# A minibinder against a TraR/DksA family regulator

The starting design was a helical minibinder of 83 residues that rested mainly by its third helix on the target, a TraR/DksA family transcriptional regulator from Alkalimonas. All structures and binding effects described here were computed, not measured.

Target sequence: MSIRLNQLRTRLLEEQQQLQQHIAHVLAGQPSLDYQQLHLKLQQLPLPRWPELLLHWHTPELRGPSKRLEAVQAALSQMEIGLYGICCDCENRIEAKRLERDPAEQRCAQCRFSG

Starting design: NEEEVFMSAYELRRRAHRLLIRMKRVMEEVNNPEEVEQLKQAIEEIETALRSDEHDSRGRLVRLMIKGFRLMREVLAEMAEEQ

Predicted complex (target, then binder):
Amino acid sequence: MSIRLNQLRTRLLEEQQQLQQHIAHVLAGQPSLDYQQLHLKLQQLPLPRWPELLLHWHTPELRGPSKRLEAVQAALSQMEIGLYGICCDCENRIEAKRLERDPAEQRCAQCRFSG
Amino acid sequence: NEEEVFMSAYELRRRAHRLLIRMKRVMEEVNNPEEVEQLKQAIEEIETALRSDEHDSRGRLVRLMIKGFRLMREVLAEMAEEQ
Repeated sequence: MSIRLNQLRTRLLEEQQQLQQHIAHVLAGQPSLDYQQLHLKLQQLPLPRWPELLLHWHTPELRGPSKRLEAVQAALSQMEIGLYGICCDCENRIEAKRLERDPAEQRCAQCRFSG
Repeated sequence: NEEEVFMSAYELRRRAHRLLIRMKRVMEEVNNPEEVEQLKQAIEEIETALRSDEHDSRGRLVRLMIKGFRLMREVLAEMAEEQ
């Protein structure tokens, strides 16, 4: 793994940890019984399963962080299987400038903005 | 090495085959029948995508490989907890 790729991986791992802590903190501070149940369920799940549960639970204040966690995890998975920087929609290369700006980018400019 | 991020269709398919080998090895060691069925389904989806040249399936192989790898990692994590 190149030094540049390793630096991007480190950024993604740090963000994953920050997202996990942020989501847990938000849920711990909620008085709602519904959110307390969600928090308990998350504590029993491995982190890779968090985005699916969170996005189905209808937690509007966590929708952004949950989608971000999903993108970060997808990028880390792509690195593990040699697919980092490949657009998930068209299989073309994601522009290097876009990956520098956001290491978790999943789509090339054409697929991101077409539509 | 920036050339390593440029992936041909041939190289993509080669990496899909390597992932399938890993997933099948994990499936052989899993005791939970629900996890075995999940891995089997994910393997079949990737194998089907490898055989398809359908134009409307662009990006599908990449998405299935990511999904399958994440499932494999979840199963491995659960096996490690069982010690």

Binder helix 3 ran from the target's Cys88–Glu91 loop, across the helical face spanning Gln73 to Ile81, to target Arg49. Alongside it, binder Met7, Leu12 and Arg15 met target Ile86, Leu83 and Gly82, respectively. In each round a script made replacements in the parent, the best binder up to that point.

## The cysteine loop and the helical face

Round 1 made Leu61Ile+Val62Arg in helix 3. Binder Leu61 had only grazed target Glu91, whereas Val62 had nestled against target Cys88 and Glu91. The variant ranked far worse and was dropped, and the model could not place it reliably. A long, charged arginine may have been unable to fit the valine's space, although neither replacement was tested alone.

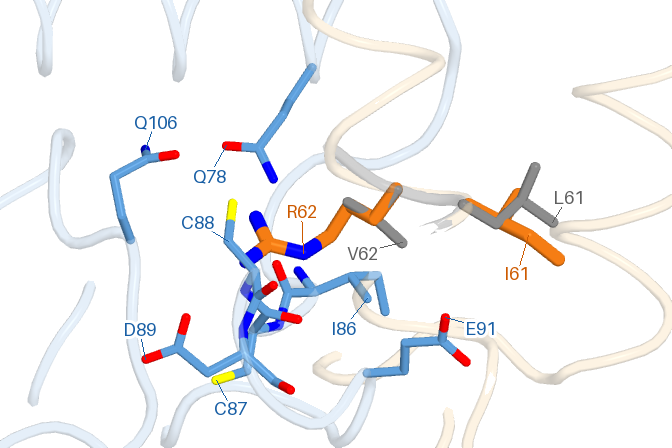
Leu61Ile+Val62Arg overlaid on the parent's pose near target Cys88 and Glu91, with old side chains gray, new ones orange and target residues blue. In every panel, a dashed line is a polar contact in that particular model; the discussion ignores those that don't recur across predictions.

Round 2 tried Phe69His in helix 3, where the phenyl ring had lain against target Ser77, Glu80 and Ile81. Predicted affinity increased greatly, and the variant became the parent. Histidine kept those neighbors and added hydrogen bonds to Ser77 and Glu80. Elsewhere, binder Glu35 gained a salt bridge to target Arg49, and binder Glu78 reached target Pro46. This partly polar patch probably suited a ring that could both pack and form hydrogen bonds.

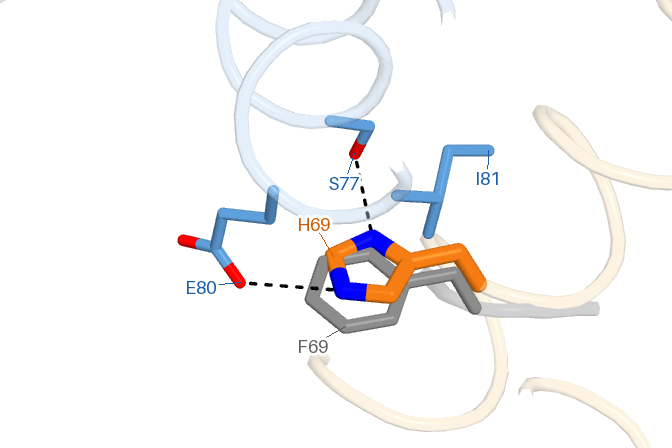
Phe69His beside target Ser77, Glu80 and Ile81.

Round 3 combined two loop replacements, Ser8Asn+Arg58Lys. Binder Ser8 had lacked a lasting partner, and Arg58 had leaned on target Cys90. The pair came out ahead in the prediction and was carried forward. Asn8 remained free and Lys58 still touched Cys90, so the contacts neither explained the gain nor showed which replacement supplied it.

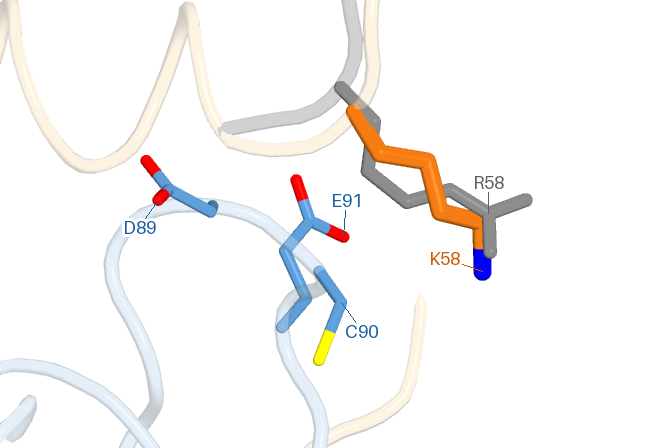
Arg58Lys next to target Asp89, Cys90 and Glu91.

Round 4 introduced Gly59Lys in the loop before helix 3, where the glycine backbone had hydrogen-bonded to target Glu91. The predicted loss was large, and the parent was retained. No dependable bound arrangement emerged. Glycine permits unusual backbone angles and close approach, so in this particular parent a lysine may have disturbed the seating of the loop.

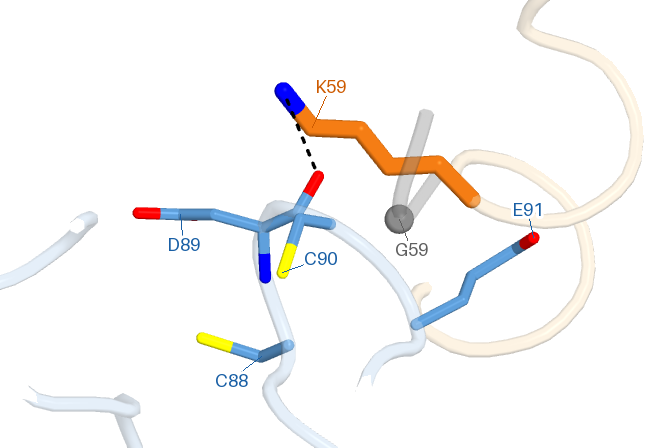
Gly59Lys at the target loop from Cys88 to Glu91.

## The amino terminus and the Arg49 side

Round 5 made Asn1Ser at the binder's first residue, which had formed no persistent contact. The ranking held about level, and the parent stayed. Ser1 was equally unengaged, while binder Lys58 picked up target Glu91 and binder Glu78 let go of target Pro46.

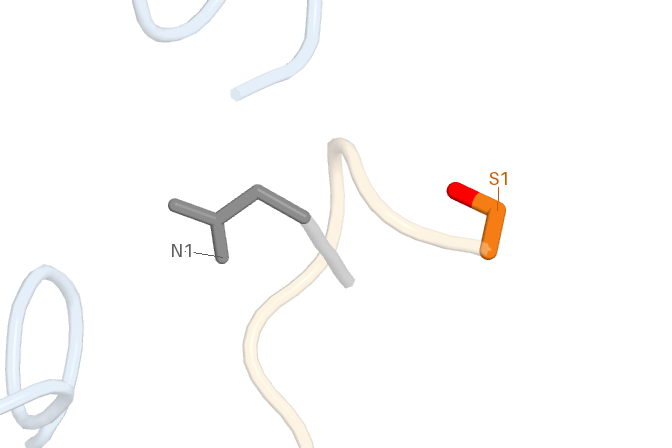
Asn1Ser, with the old binder overlaid on the new pose and no target residue near enough to draw.

Round 6 brought Arg15Gln+Arg70Ile+Glu74Ala. In helix 1, binder Arg15 had touched target Gly82. In helix 3, Arg70 had contacted target Gln73 and Ala74, hydrogen-bonding to the former. Binder Glu74 had rested on target Pro48 and Arg49, forming a salt bridge with the arginine but lying near the like-charged target Glu52. The variant ranked better and became the parent.

Gln15 now only skimmed target residues 81 to 83, Ile70 fitted against target Pro48, Gln73 and Ser77, and the binder's new Ala74 touched target Arg49. Binder Leu19 and Met65 gained contact with target Ile81, and binder Gln38 hydrogen-bonded to Arg49. Binder Ala77 and Glu81 lost target Pro48 and Pro46, respectively. Added nonpolar packing and relief of charge repulsion may have outweighed the lost polar bonds, but no single replacement could be credited.

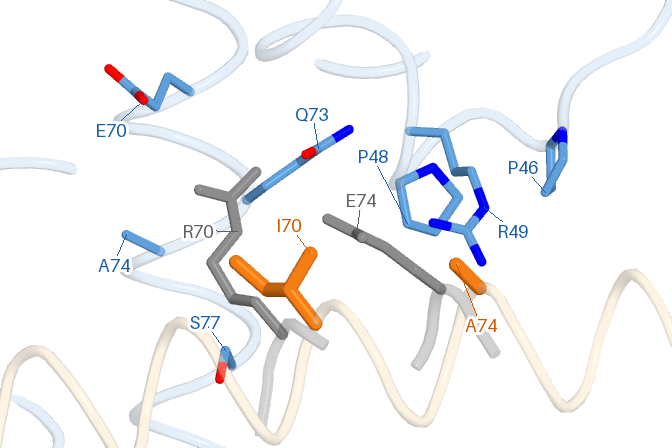
Arg70Ile+Glu74Ala among target Pro48, Arg49, Gln73 and Ser77.

Round 7 tested Glu35Gly in helix 2, whose glutamate by then only brushed target Arg49. Predicted affinity scarcely moved, and the replacement was not kept. Gly35 made no regular contact, suggesting that this peripheral charge had contributed little.

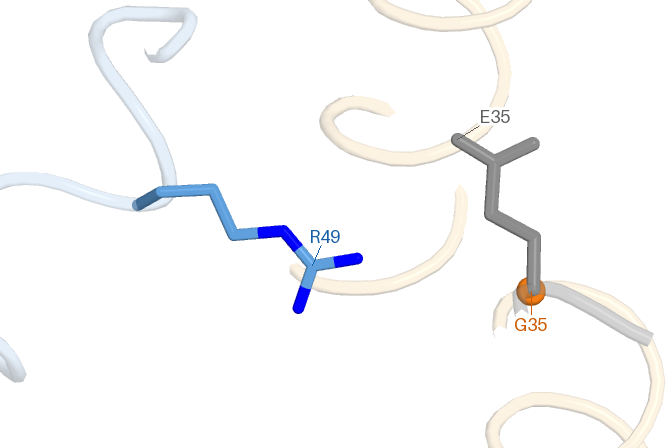
Glu35Gly near target Arg49.

## The binder's loops and helix 1

Round 8 restored the original loop residue with Lys58Arg, where lysine had lain against target Cys90. The result was a near tie in the prediction, so lysine stayed. Arginine kept the packing and added a hydrogen bond to the Cys90 backbone. Either long, basic side chain apparently served in this background.

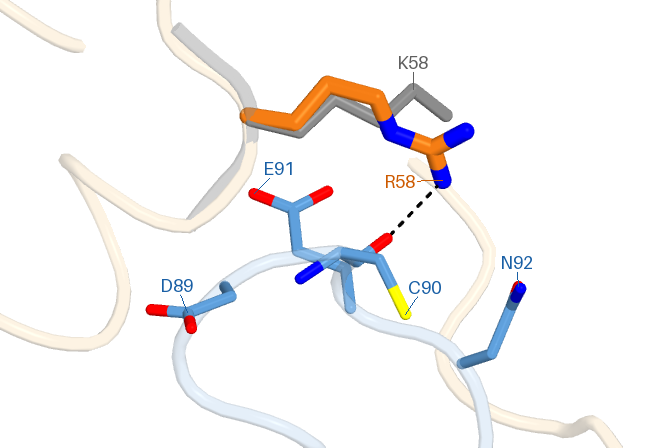
Lys58Arg beside target Cys90 and Glu91.

Round 9 made Leu12Thr+Gly59Lys. Leu12, in helix 1, had contacted target Leu83, and the Gly59 backbone had bonded to target Glu91. The variant ranked about level with the parent and did not replace it. Thr12 touched target Leu83 and Glu91, Lys59 lay against target Asp89, and binder Gln15 settled onto Leu83. Binder Leu19 and Lys58 lost their packing, while binder Arg63 lost its hydrogen bond to target Cys88 and approached the like-charged target Arg107.

Lysine at position 59 could therefore be accommodated, despite round 4. Whether Thr12 or the replacements inherited from round 6 allowed this remained unresolved.

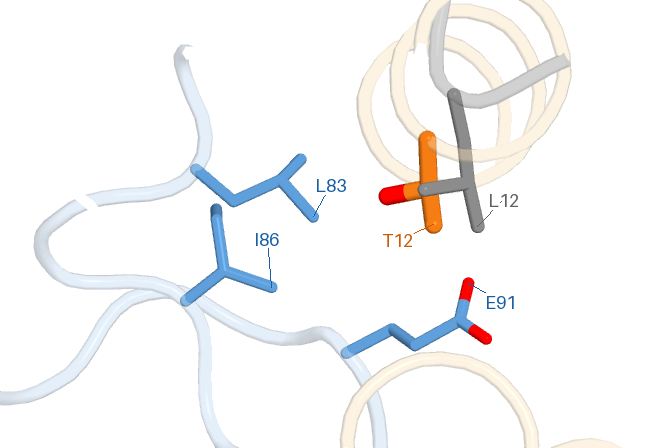
Leu12Thr with target Leu83, Ile86 and Glu91.

Round 10 placed Phe6Leu+Met7Tyr in the amino-terminal loop, where Phe6 had been unengaged and Met7 had rested on target Ile86. There was no clear predicted gain or loss, and the parent remained. Neither new residue held on to the target, though binder Gln15 met target Leu83. The methionine contact thus appeared dispensable.

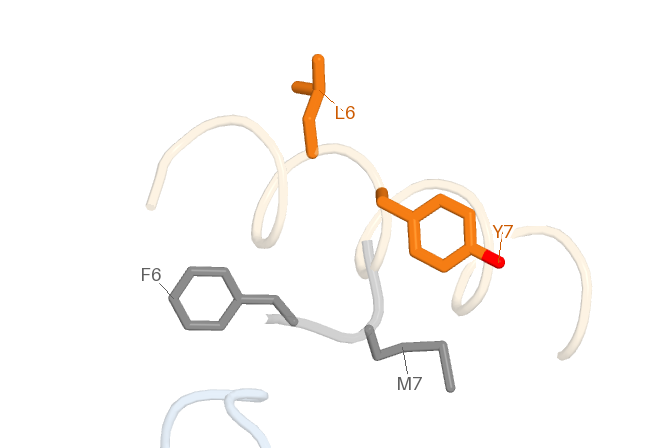
Phe6Leu+Met7Tyr, with the old binder superimposed on the new pose and no target residue within drawing range.

## Helices 2 and 3

Round 11 tried Gln38Glu in helix 2, at a residue that had hydrogen-bonded to target Arg49. By the model, binding was about as likely as before, and glutamine was kept. Glu38 formed a salt bridge with Arg49, and binder Gln15 again met target Leu83. The added attraction may have been offset by the cost of drawing a charged group out of water.

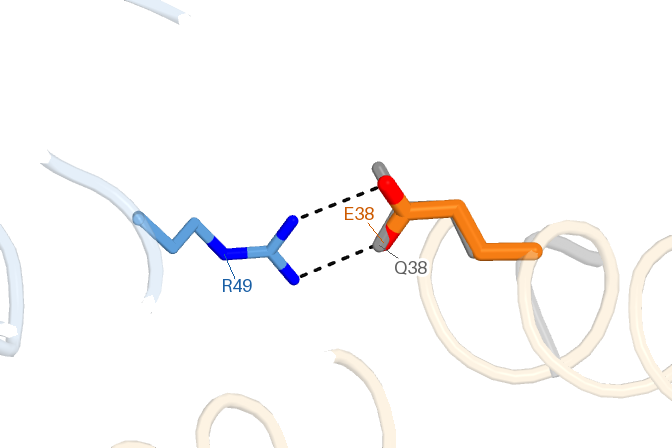
Gln38Glu facing target Arg49.

Round 12 altered helix 3 with Arg63Tyr+His69Leu+Ala74Asp. Arg63 had packed against target Cys88, hydrogen-bonded to its backbone and formed a salt bridge with target Asp89. His69 had bonded to target Ser77 and touched Glu80 and Ile81, while binder Ala74 had met target Arg49. The variant came out far behind in the prediction and was discarded, with no trustworthy pose to inspect. Removing the salt bridge and the histidine's hydrogen bond was a plausible cause, but the aspartate could also have contributed.

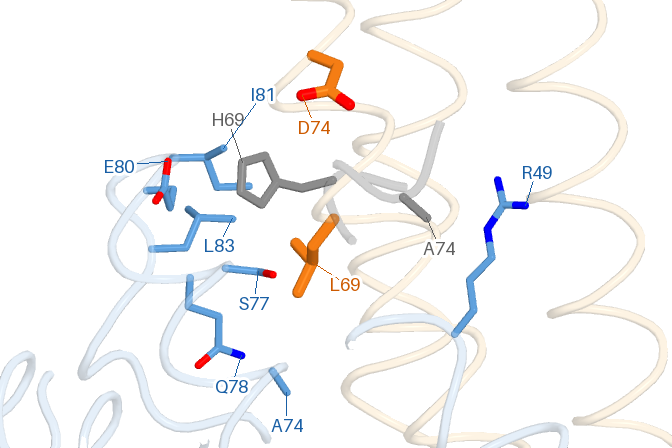
His69Leu+Ala74Asp with target Arg49, Ser77, Glu80 and Ile81.

## The outer loops

Round 13 made Glu4Val at a binder loop position that had lacked a stable partner. The ranking was essentially unchanged, as was the choice of parent. Val4 just grazed target Arg93, probably too lightly to matter.

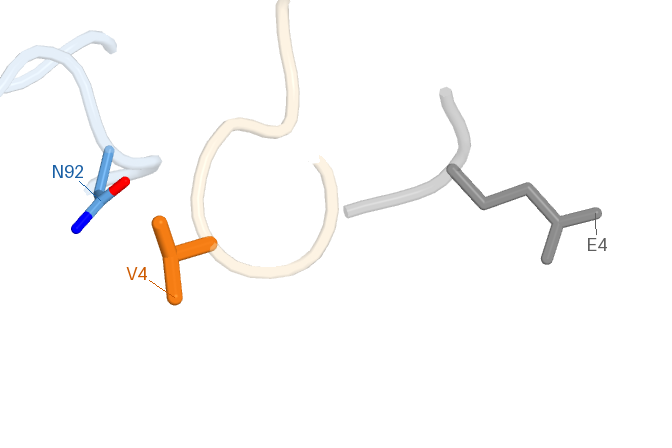
Glu4Val near target Asn92, with the old binder overlaid on the new pose.

Round 14 changed the neighboring residues with Val5Ala+Phe6Arg, neither of which had consistently reached the target. Predicted affinity stayed much the same, and the pair was not adopted. The new side chains also remained free, although binder Gln15 touched target Leu83. This stretch seemed tolerant of changes in size and charge.

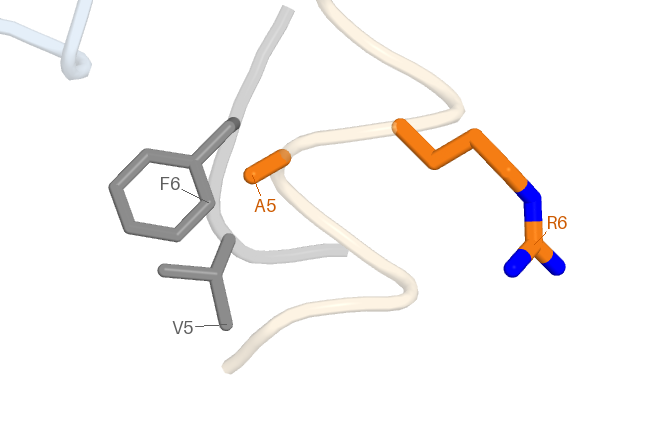
Val5Ala+Phe6Arg, with the old binder placed on the new pose and no target residue close enough to show.

Round 15 introduced Asn31Lys in the loop before helix 2, where asparagine had made no sustained contact. The variant drew roughly even in the prediction and was set aside. Lys31 found no partner either, which probably accounted for the indifference, and binder Gln15 once more met target Leu83.

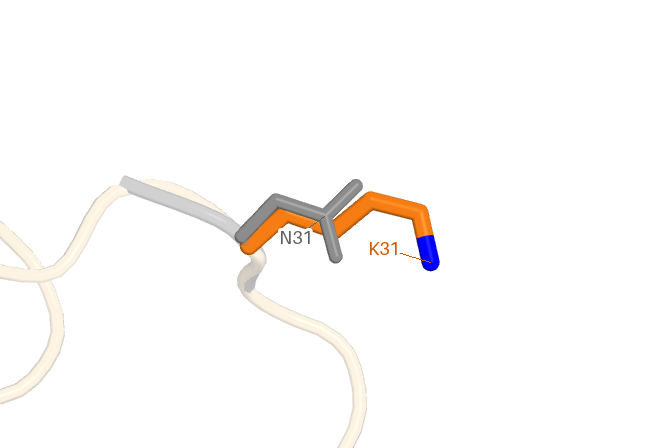
Asn31Lys, with no target residue near enough to appear.

## Along helix 3

Round 16 made Arg63Lys+Glu78Asp. Binder Arg63 had engaged target Cys88 and Asp89, and binder Glu78 had touched target Pro46 while pairing with Arg49. The variant ranked neither clearly better nor worse, leaving the parent in place. Both salt bridges and the packing survived, but the hydrogen bond to the Cys88 backbone did not. Preserving the charges appeared to be sufficient here.

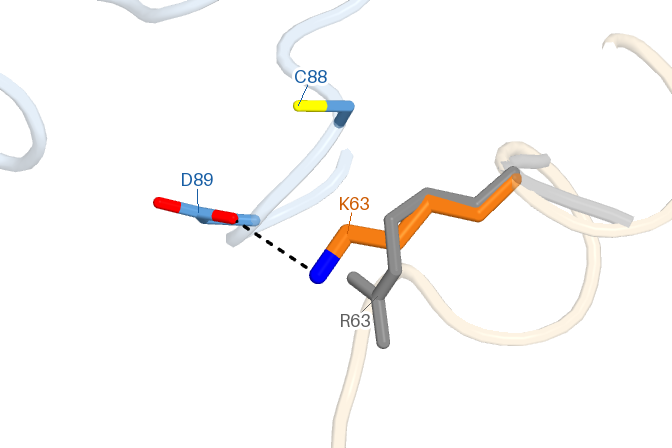
Arg63Lys against target Cys88 and Asp89.

Round 17 tested Glu35Ala+Ile70Val. Glu35 had lightly touched target Arg49, and Ile70 had spanned target Pro48, Gln73 and Ser77. Little changed in predicted affinity, and the parent was kept. Ala35 had no regular partner, Val70 retained only Pro48, and binder Glu4 gained contact with target Arg93. A smaller branched side chain seemed adequate at position 70.

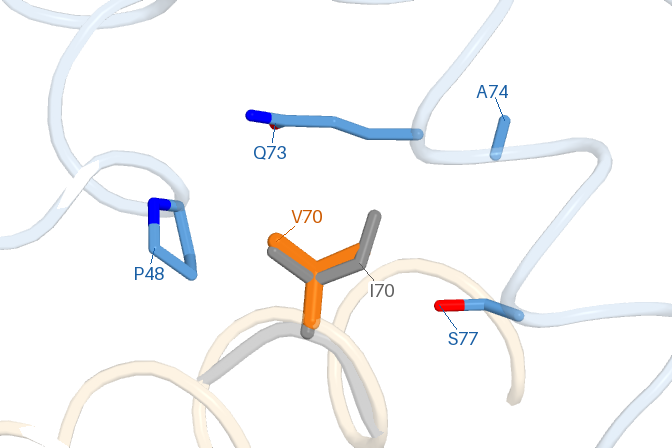
Ile70Val with target Pro48, Gln73 and Ser77.

Round 18 made Ile66Arg+Val75Ala. Ile66 had sat against target Ala74 and Gln78, whereas Val75 had merely skimmed target Arg49. By the model, the variant was far less likely to bind, and it was rejected. It could not be positioned with confidence. A bulky charge in the middle of the interface was the likelier cause, though the two replacements were not separated.

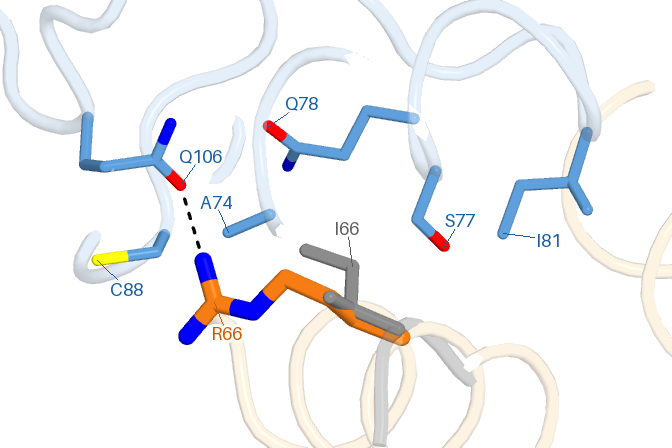
Ile66Arg among target Ala74, Ser77, Gln78 and Ile81.

## The interface as a whole

The best design was the variant from round 6, carrying Ser8Asn+Arg15Gln+Arg58Lys+Phe69His+Arg70Ile+Glu74Ala. It ranked far better than the starting design, and its interface was predicted with confidence.

Final design: NEEEVFMNAYELRRQAHRLLIRMKRVMEEVNNPEEVEQLKQAIEEIETALRSDEHDSKGRLVRLMIKGHILMRAVLAEMAEEQ

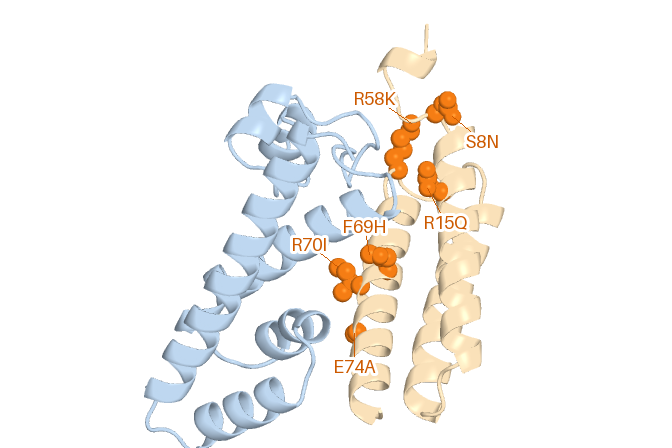
The final complex, with the target pale blue, the binder pale orange and side chains that differ from the start as orange spheres.

The predictions favored an interface carried by binder helix 3. The clearest preference was for histidine over phenylalanine at position 69, where the ring packed against target Ser77, Glu80 and Ile81 and hydrogen-bonded to the serine. Nearby, the favored binder had branched nonpolar residues at 62, 66 and 70, with Leu12, Leu19 and Met65 covering target Ile81 and Leu83. Complementary charges flanked this center: arginine or lysine at 63 for target Asp89, and glutamate or aspartate at 78 for target Arg49. A small, neutral residue at binder position 74 also fitted, though it was tested only in combination.

The predictions argued against arginine at 62 or 66, and against removing the polar groups at 63 and 69 while placing an acid at 74, in each case on evidence from combined replacements. Glycine was the safer choice at 59, where tolerance of lysine depended on the rest of the binder. Replacements confined to the amino terminus or the outer positions 31, 35 and 38 offered little predicted benefit.